Side-chain replacements in a nanobody designed against a DUF5397 domain-containing protein

Target, from Pseudomonadota: MSSKSEQKIGKDADLASPSVPVGEIKSFGPFGPKYEVGKALRQLEEGEWLVEITLVETGEKTEYRLSSLLEDPAAK

Starting nanobody: QVQLQESGGGLVQPGGSLRLSCAASGTAISSLLMGWYRQAPGKERELVASIFKNGNTKYAESVEGRFTISRDNVKNTLYLQMNSLKPEDTAMYYCRDFLGKSWGQGTQVTVSS

In silico complex, binder last:
């Protein structure tokens, strides 16, 4: 029996910190606005996090679901 | 979950104007990052205008100076004012909520003499 969720055990906040591709540049789909991935901010529900992103074109920071972020393509 | 409904498309002569509307329901439009896309027959969808939460706007080069994106937070509606229309603007126009990954069903704009 193998375990893959050993990280974060013993942290006093009891929060599972997700793997977030901090610093990657992505877009909201093909031809969408570009954003830079920031850090996870808080957990919305089991298995879902809000991540800070910074819009490349405006510098605006906003919150974005991690699941949505992971589906978005890398920007080129 | 937001739902989007476009309207305001139609047939217009070159040089004419149209205003497209995108009614949003399910959440306040002021909390959304939104844009307008268009798709001509045989072409890929292209982003023509975006409006950000802070009210900043961005436009594709092909429409800048002619199109204006705006929103009305009371009516919960996104707009695209299209002036100086050209035959090349003929397309199905879609609104999109980027953060929620939602699309409307589209409204047809046809610019023909």
């Amino acid at each position: 029996m193998s375990s893959k969720s050993e990280q974060k055990i013993g942290k006093d906040a009891d929060l599972a910190s997700p793997s977030v591709p901090v610093g990657e540049i992505k877009s909201f789909g093909p031809f969408g606005p570009k954003y830079e991935v920031g850090k996870a901010l808080r957990q919305l529900e089991e298995g879902e996090w809000l991540v800070e992103i910074t819009l490349v074109e405006t510098g605006e920071k906003t919150e974005y679901r991690l699941s949505s972020l992971l589906e978005d393509p890398a920007a080129k | 979950q937001v739902q989007l409904q476009e309207s305001g498309g139609g047939l217009v002569q070159p040089g004419g104007s149209l205003r497209l509307s995108c009614a949003a329901s399910g959440t306040a439009i002021s909390s959304l990052l939104m844009g307008w896309y268009r798709q001509a027959p045989g072409k890929e969808r292209e982003l023509v205008a975006s409006i950000f939460k802070n009210g900043n706007t961005k436009y594709a080069e092909s429409v800048e100076g002619r199109f204006t994106i705006s929103r009305d937070n009371v009516k919960n509606t996104l707009y695209l004012q299209m002036n100086s229309l050209k035959p090349e603007d003929t397309a199905m126009y879609y609104c999109r909520d980027f953060l929620g990954k939602s699309w409307g069903q589209g409204t047809q704009v046809t610019v023909s003499s």

The site is largely a strand surface, where target Phe28, Pro33, Leu55 and Tyr64 lie beside the more polar Glu57, Thr58, Glu60 and Thr62. Target Ser68, Glu71 and Asp72 form an acidic patch in and just beyond a helix. All structures and binding effects are computed estimates that await experimental confirmation. Numbering is sequential, not by an antibody scheme. Every replacement is in the binder, and each mutant is compared with its parent, the best design so far.

Lys53Tyr changes a CDR2 residue that hydrogen-bonds to target Thr62. It is predicted to favor complex formation, and this mutant becomes the parent. The tyrosine lies against target Leu55, Glu60 and Thr62, and its backbone bonds to Glu60. Binder Tyr37 gains a hydrogen bond to the target Phe28 backbone, and binder Lys58 a salt bridge with target Glu57. The ring probably covers this surface better than a flexible, charged chain.

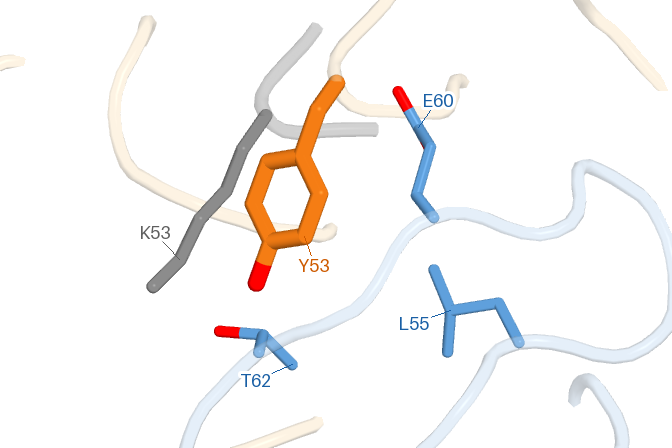
Lys53Tyr beside target Leu55, Glu60 and Thr62, with the old side chain gray, the new one orange and target residues blue. These views use one predicted model apiece and draw its polar contacts as dashes; some don't hold up in repeat predictions, and the text doesn't count them.

Leu33Ile + Tyr53Leu alters that tyrosine and a CDR1 leucine touching target Phe28 and Leu55. The mutant is predicted to bind about as strongly as the parent, which is retained. Ile33 keeps the leucine's partners, while Leu53 reaches only target Thr62. Aliphatic side chains appear acceptable at both positions, at least together.

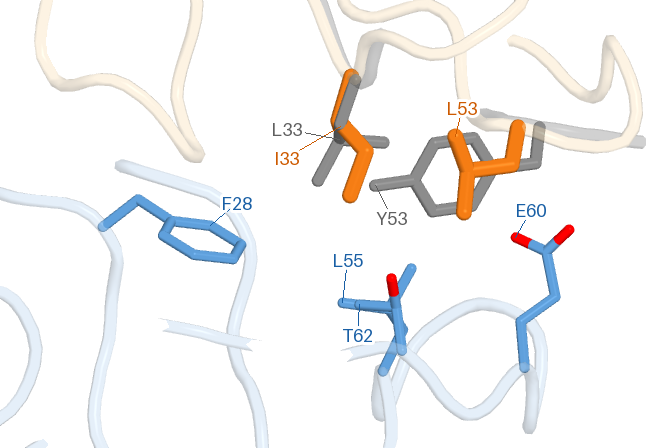
Leu33Ile + Tyr53Leu with target Phe28, Leu55, Glu60 and Thr62.

Phe52Ile + Leu99Phe replaces a CDR2 ring contacting target Pro33, Leu55, Glu57 and Thr58, and a CDR3 leucine contacting target Phe28 and Tyr64. The binder is expected to hold the target far more loosely than the parent does. No reliable pose emerges, and this pair alone cannot show which replacement is responsible.

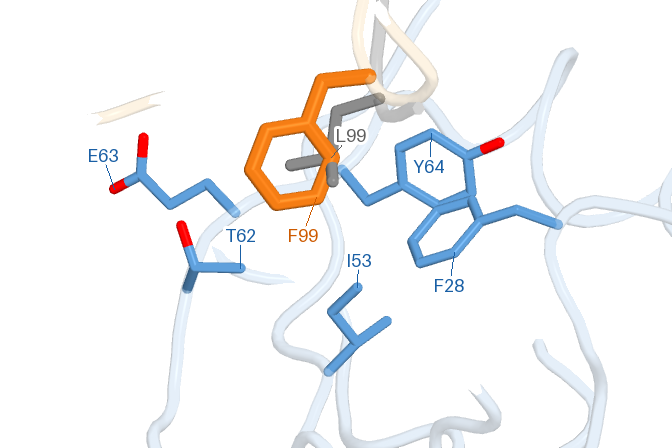
Leu99Phe near target Phe28 and Tyr64.

Leu99Phe alone enlarges the side chain that meets target Phe28 and Tyr64. In the model it strongly disfavors complex formation. The ring keeps both partners, and binder Tyr37 loses its hydrogen bond. These contacts hardly explain so large an effect, but a rigid ring may fit poorly where a branched chain sits well.

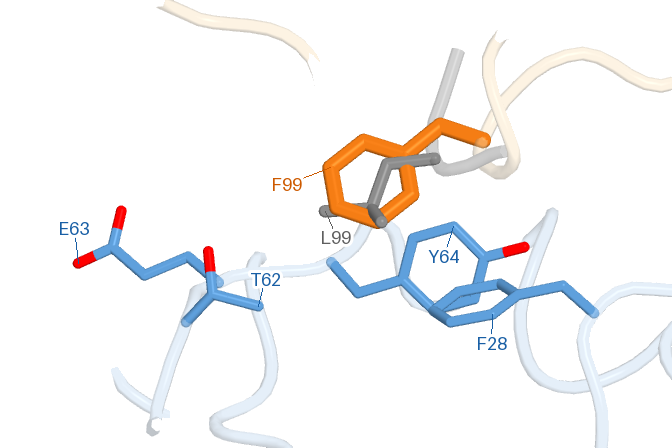
Leu99Phe with target Phe28, Thr62, Glu63 and Tyr64.

Leu33His + Arg96Leu changes the leucine on target Phe28 and Leu55, and a CDR3 arginine with no persistent target contact. Predicted binding is much weaker than the parent's. The binder has no dependable placement. A polar ring may suit the hydrophobic patch poorly, although the arginine could also matter indirectly.

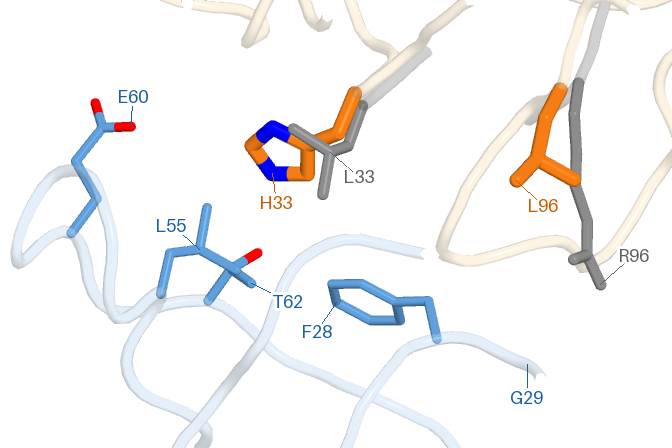
Leu33His + Arg96Leu near target Phe28, Gly29 and Leu55.

Lys58His + Lys101Ser replaces two lysines. The first pairs with target Glu57, and the second, in CDR3, bonds to the target Ser68 backbone and pairs with Glu71 and Asp72. The modelled hold on the target is looser than the parent's. His58 only grazes target Glu57, and Ser101 scarcely reaches Ser68. The shorter, largely uncharged side chains give up the salt bridges, which probably explains the loss.

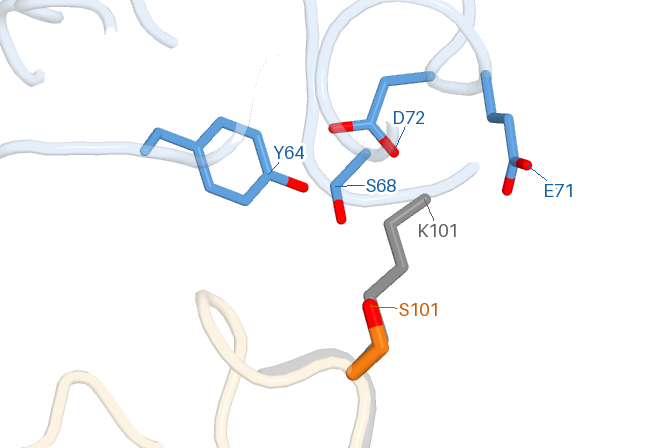
Lys101Ser near target Ser68, Glu71 and Asp72.

Phe52Val exchanges the residue spanning target Pro33, Leu55, Glu57 and Thr58. It is computed to disfavor complex formation strongly. Valine reaches only target Leu55, and neighboring binder Tyr53 loses its backbone bond to target Glu60. Hydrophobicity alone seems insufficient here, and the ring's breadth probably matters.

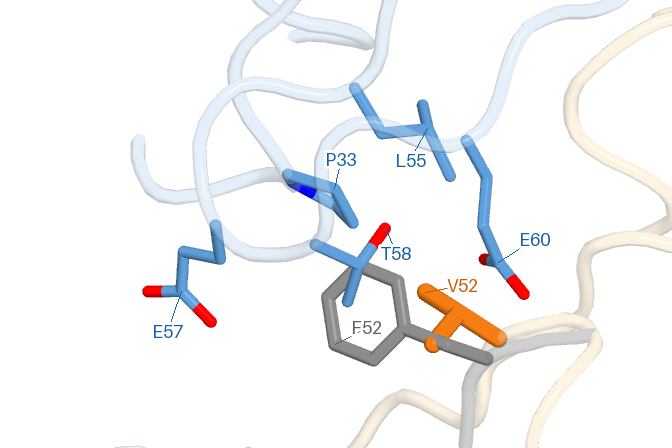
Phe52Val with target Pro33, Leu55, Glu57 and Thr58.

Tyr53Lys + Arg96Gly restores the original residue in place of the ring on target Leu55, Glu60 and Thr62, and removes the non-contacting arginine. This mutant is predicted to bind more weakly than the parent. Lys53 only hydrogen-bonds to target Thr62, and Gly96 makes no lasting contact. Undoing the earlier gain could account for the result, leaving the glycine's effect unclear.

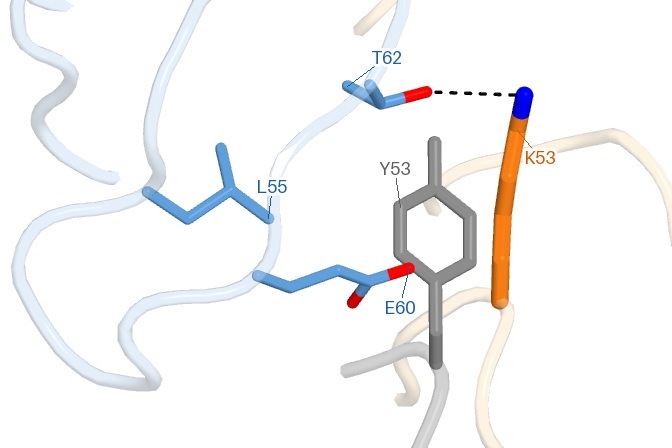
Tyr53Lys beside target Leu55, Glu60 and Thr62.

Tyr53Glu + Leu99Gln alters the same tyrosine and the leucine against target Phe28 and Tyr64. The binder is expected to hold on far more loosely than the parent. Glu53 places a negative charge near target Glu60. Gln99 keeps the leucine's partners and bonds to the target Glu63 backbone. Charge repulsion and a polar amide among aromatic rings may both contribute.

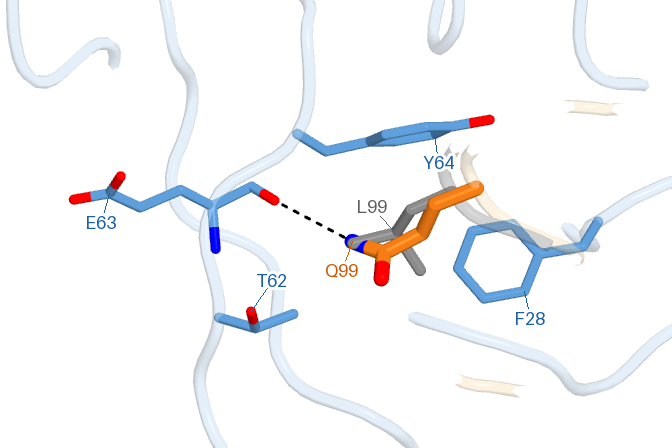
Leu99Gln with target Phe28, Glu63 and Tyr64.

Leu33Arg + Asn54Ser changes the leucine on target Phe28 and Leu55, and a CDR2 asparagine that touches target Glu60 and bonds to it through the backbone. The pair is predicted to disfavor complex formation heavily. The model finds no settled arrangement. Burying a charge against hydrophobic residues is a plausible cause, though the serine is not tested separately.

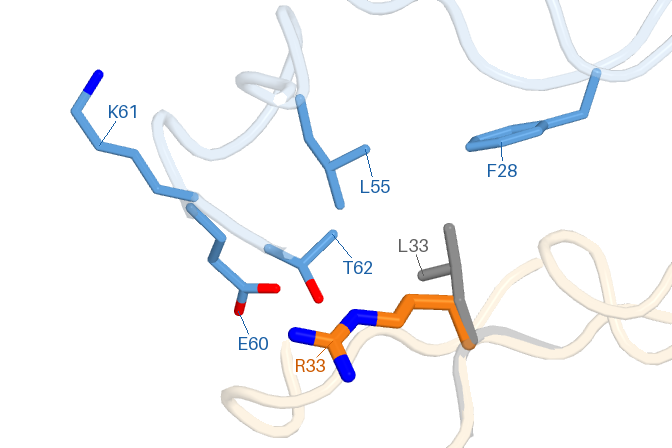
Leu33Arg near target Phe28, Leu55 and Glu60.

Tyr53Ser + Lys101Arg replaces the ring over target Leu55, Glu60 and Thr62, and the lysine at the acidic patch. Computed binding is much weaker than the parent's. Arg101 preserves the salt bridges and bonds to target Tyr64 instead of the Ser68 backbone. Ser53 only hydrogen-bonds to target Glu60, from which binder Asn54 disengages. Lost packing in CDR2 seems the likelier cause, but the arginine cannot be excluded.

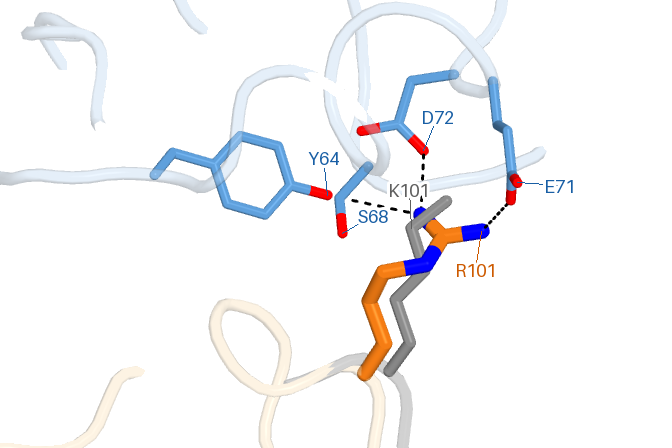
Lys101Arg with target Tyr64, Ser68, Glu71 and Asp72.

Asn54Gly + Phe98Tyr alters the asparagine at target Glu60 and a CDR3 ring resting on target Phe28 and Pro33. The binder is predicted to hold the target more tightly, and this mutant becomes the parent. Gly54 keeps the backbone bond and Tyr98 keeps the ring contacts. Binder Arg96 takes over from Tyr37 in bonding to the target Phe28 backbone, binder Leu99 reaches target Thr62, and binder Lys58 loses its salt bridge. Glycine may ease the CDR2 turn, or the hydroxyl may help seat CDR3; their contributions cannot be separated.

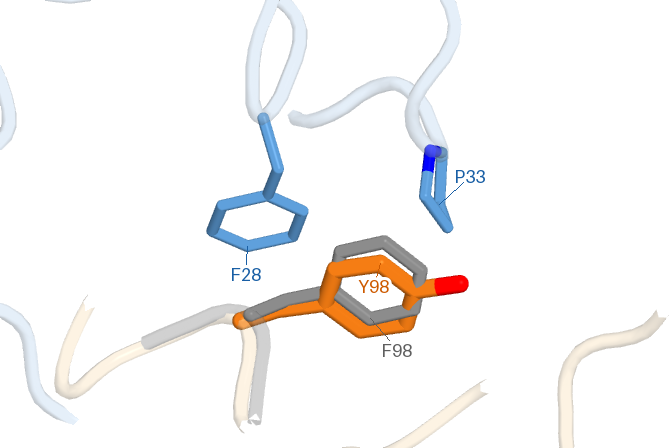
Phe98Tyr against target Phe28 and Pro33.

Leu33Phe + Leu99Phe enlarges both leucines that touch target Phe28. In the model, the pair strongly disfavors complex formation. The rings keep the old partners and Phe33 adds target Pro33, but binder Tyr53 loses its hydrogen bonds and binder Lys101 its salt bridge to target Glu71. Added bulk may shift the binder, although Leu99Phe alone was already very costly in the earlier parent.

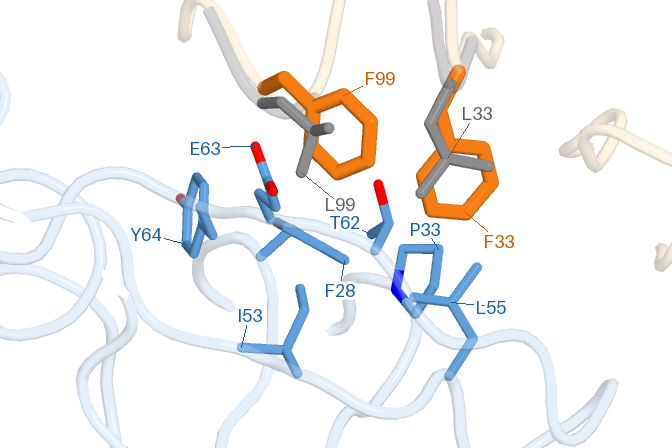
Leu33Phe + Leu99Phe around target Phe28, Pro33, Leu55 and Tyr64.

Tyr53Pro + Asn56Asp changes the tyrosine, which now also hydrogen-bonds to target Thr62, and a CDR2 asparagine that brushes target Thr58. Predicted binding roughly matches that of the parent, which is kept. Pro53 contacts target Leu55 and Glu60 without hydrogen bonds, and Asp56 settles against target Thr58. As with leucine, nonpolar contact at position 53 may matter more than aromaticity, unless the aspartate is compensating.

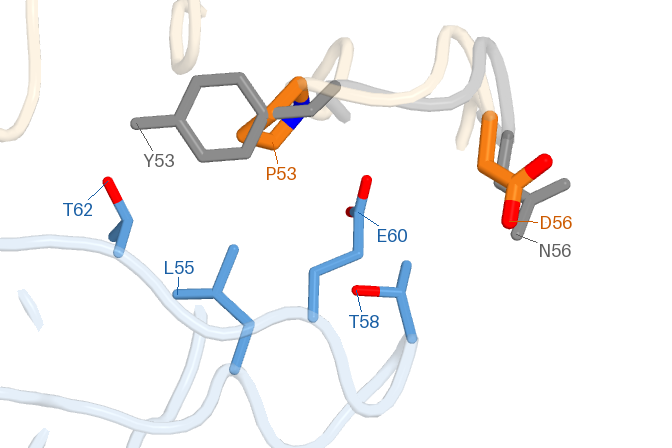
Tyr53Pro + Asn56Asp with target Leu55, Thr58, Glu60 and Thr62.

Leu99Phe is made alone in the current parent, where the leucine meets target Phe28, Thr62 and Tyr64. The expected hold on the target is far looser. The ring has the same partners, while binder Lys101 loses its bond to the target Ser68 backbone. A penalty in both parents suggests a shape mismatch at position 99.

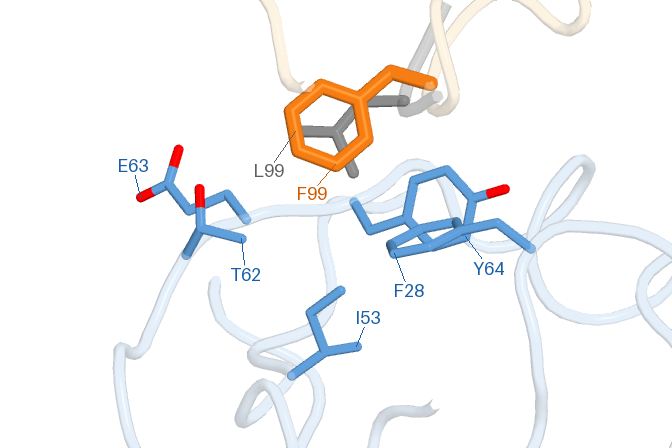
Leu99Phe beside target Phe28, Thr62 and Tyr64.

Asn56Asp + Leu99Phe combines that replacement with one at the asparagine bordering target Thr58. It is predicted to disfavor complex formation strongly. Asp56 hardly reaches the threonine, and the other contacts change as with Leu99Phe alone, which is probably sufficient to explain the loss.

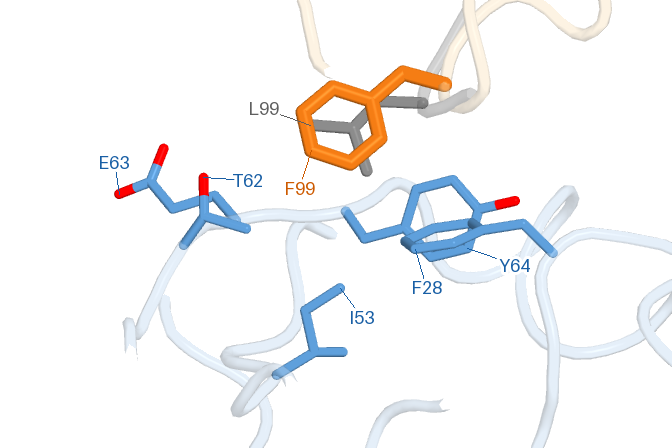
Leu99Phe among target Phe28, Ile53, Thr62 and Tyr64.

Tyr98Trp enlarges the ring on target Phe28 and Pro33. The mutant is computed to bind about as strongly as the parent, which stays. Tryptophan keeps both partners, though binder Arg96 loses its bond to the target Phe28 backbone. This position apparently has room for a larger aromatic group but gains nothing from it.

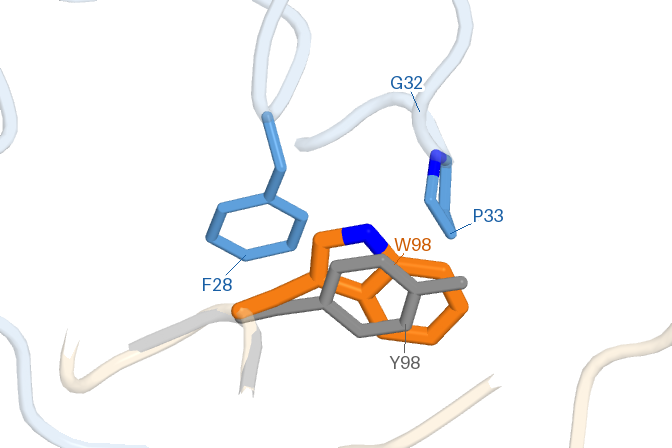
Tyr98Trp with target Phe28, Gly32 and Pro33.

Leu32Pro + Leu33Phe changes adjacent CDR1 leucines, the first without a stable target contact and the second on target Phe28 and Leu55. The binder is predicted to hold on more loosely than the parent. Pro32 stays clear of the target, and Phe33 adds target Pro33. The contacts do not explain the loss, which could reflect crowding by the ring or a backbone constrained by proline.

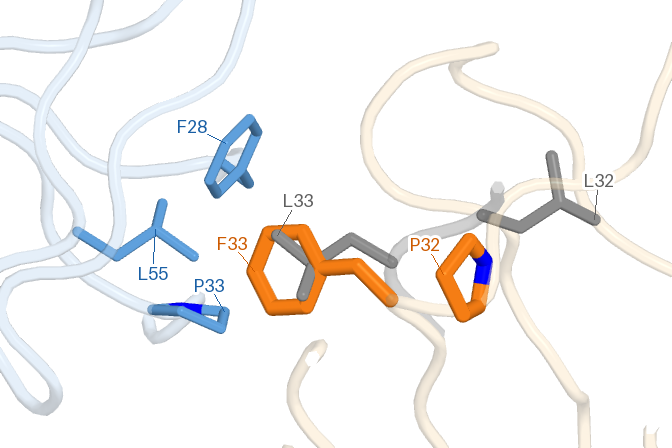
Leu32Pro + Leu33Phe near target Phe28, Pro33 and Leu55.

The best design carries Lys53Tyr + Asn54Gly + Phe98Tyr. It is predicted to bind more strongly than the starting nanobody, with a confidently modelled interface.

Its sequence is: QVQLQESGGGLVQPGGSLRLSCAASGTAISSLLMGWYRQAPGKERELVASIFYGGNTKYAESVEGRFTISRDNVKNTLYLQMNSLKPEDTAMYYCRDYLGKSWGQGTQVTVSS

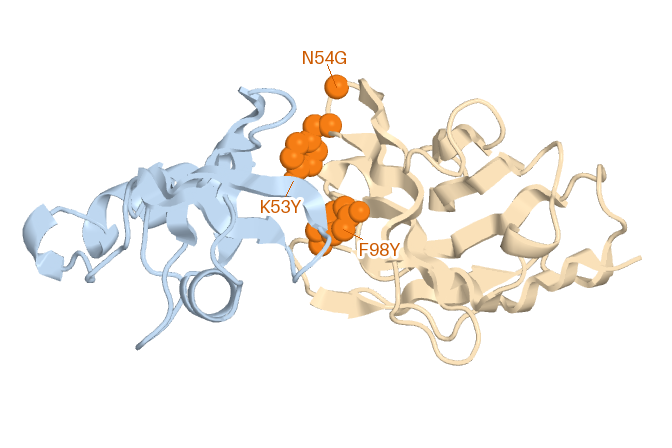
The final complex, with the target pale blue, the binder pale orange and side chains that differ from the start as orange spheres.

The predictions favor a closely fitted hydrophobic surface around target Phe28, Pro33, Leu55 and Tyr64. On the binder, this means leucine or isoleucine at 33, the broad phenylalanine at 52, an aromatic ring at 98 and leucine at 99. Position 53 favors tyrosine over lysine, and leucine or proline is tolerated in the pairs tried. The backbone at 53 and 54 bonds to target Glu60, and the best design has glycine at 54. A lysine at 101 complements target Glu71 and Asp72, although its contribution is not isolated.

The clearest replacements to avoid are phenylalanine at 99 and valine at 52, each predicted to be very costly alone. Evidence from paired replacements also argues against histidine, arginine or phenylalanine at 33, glutamate or serine at 53, glutamine at 99, and removing the lysines at 58 and 101 together.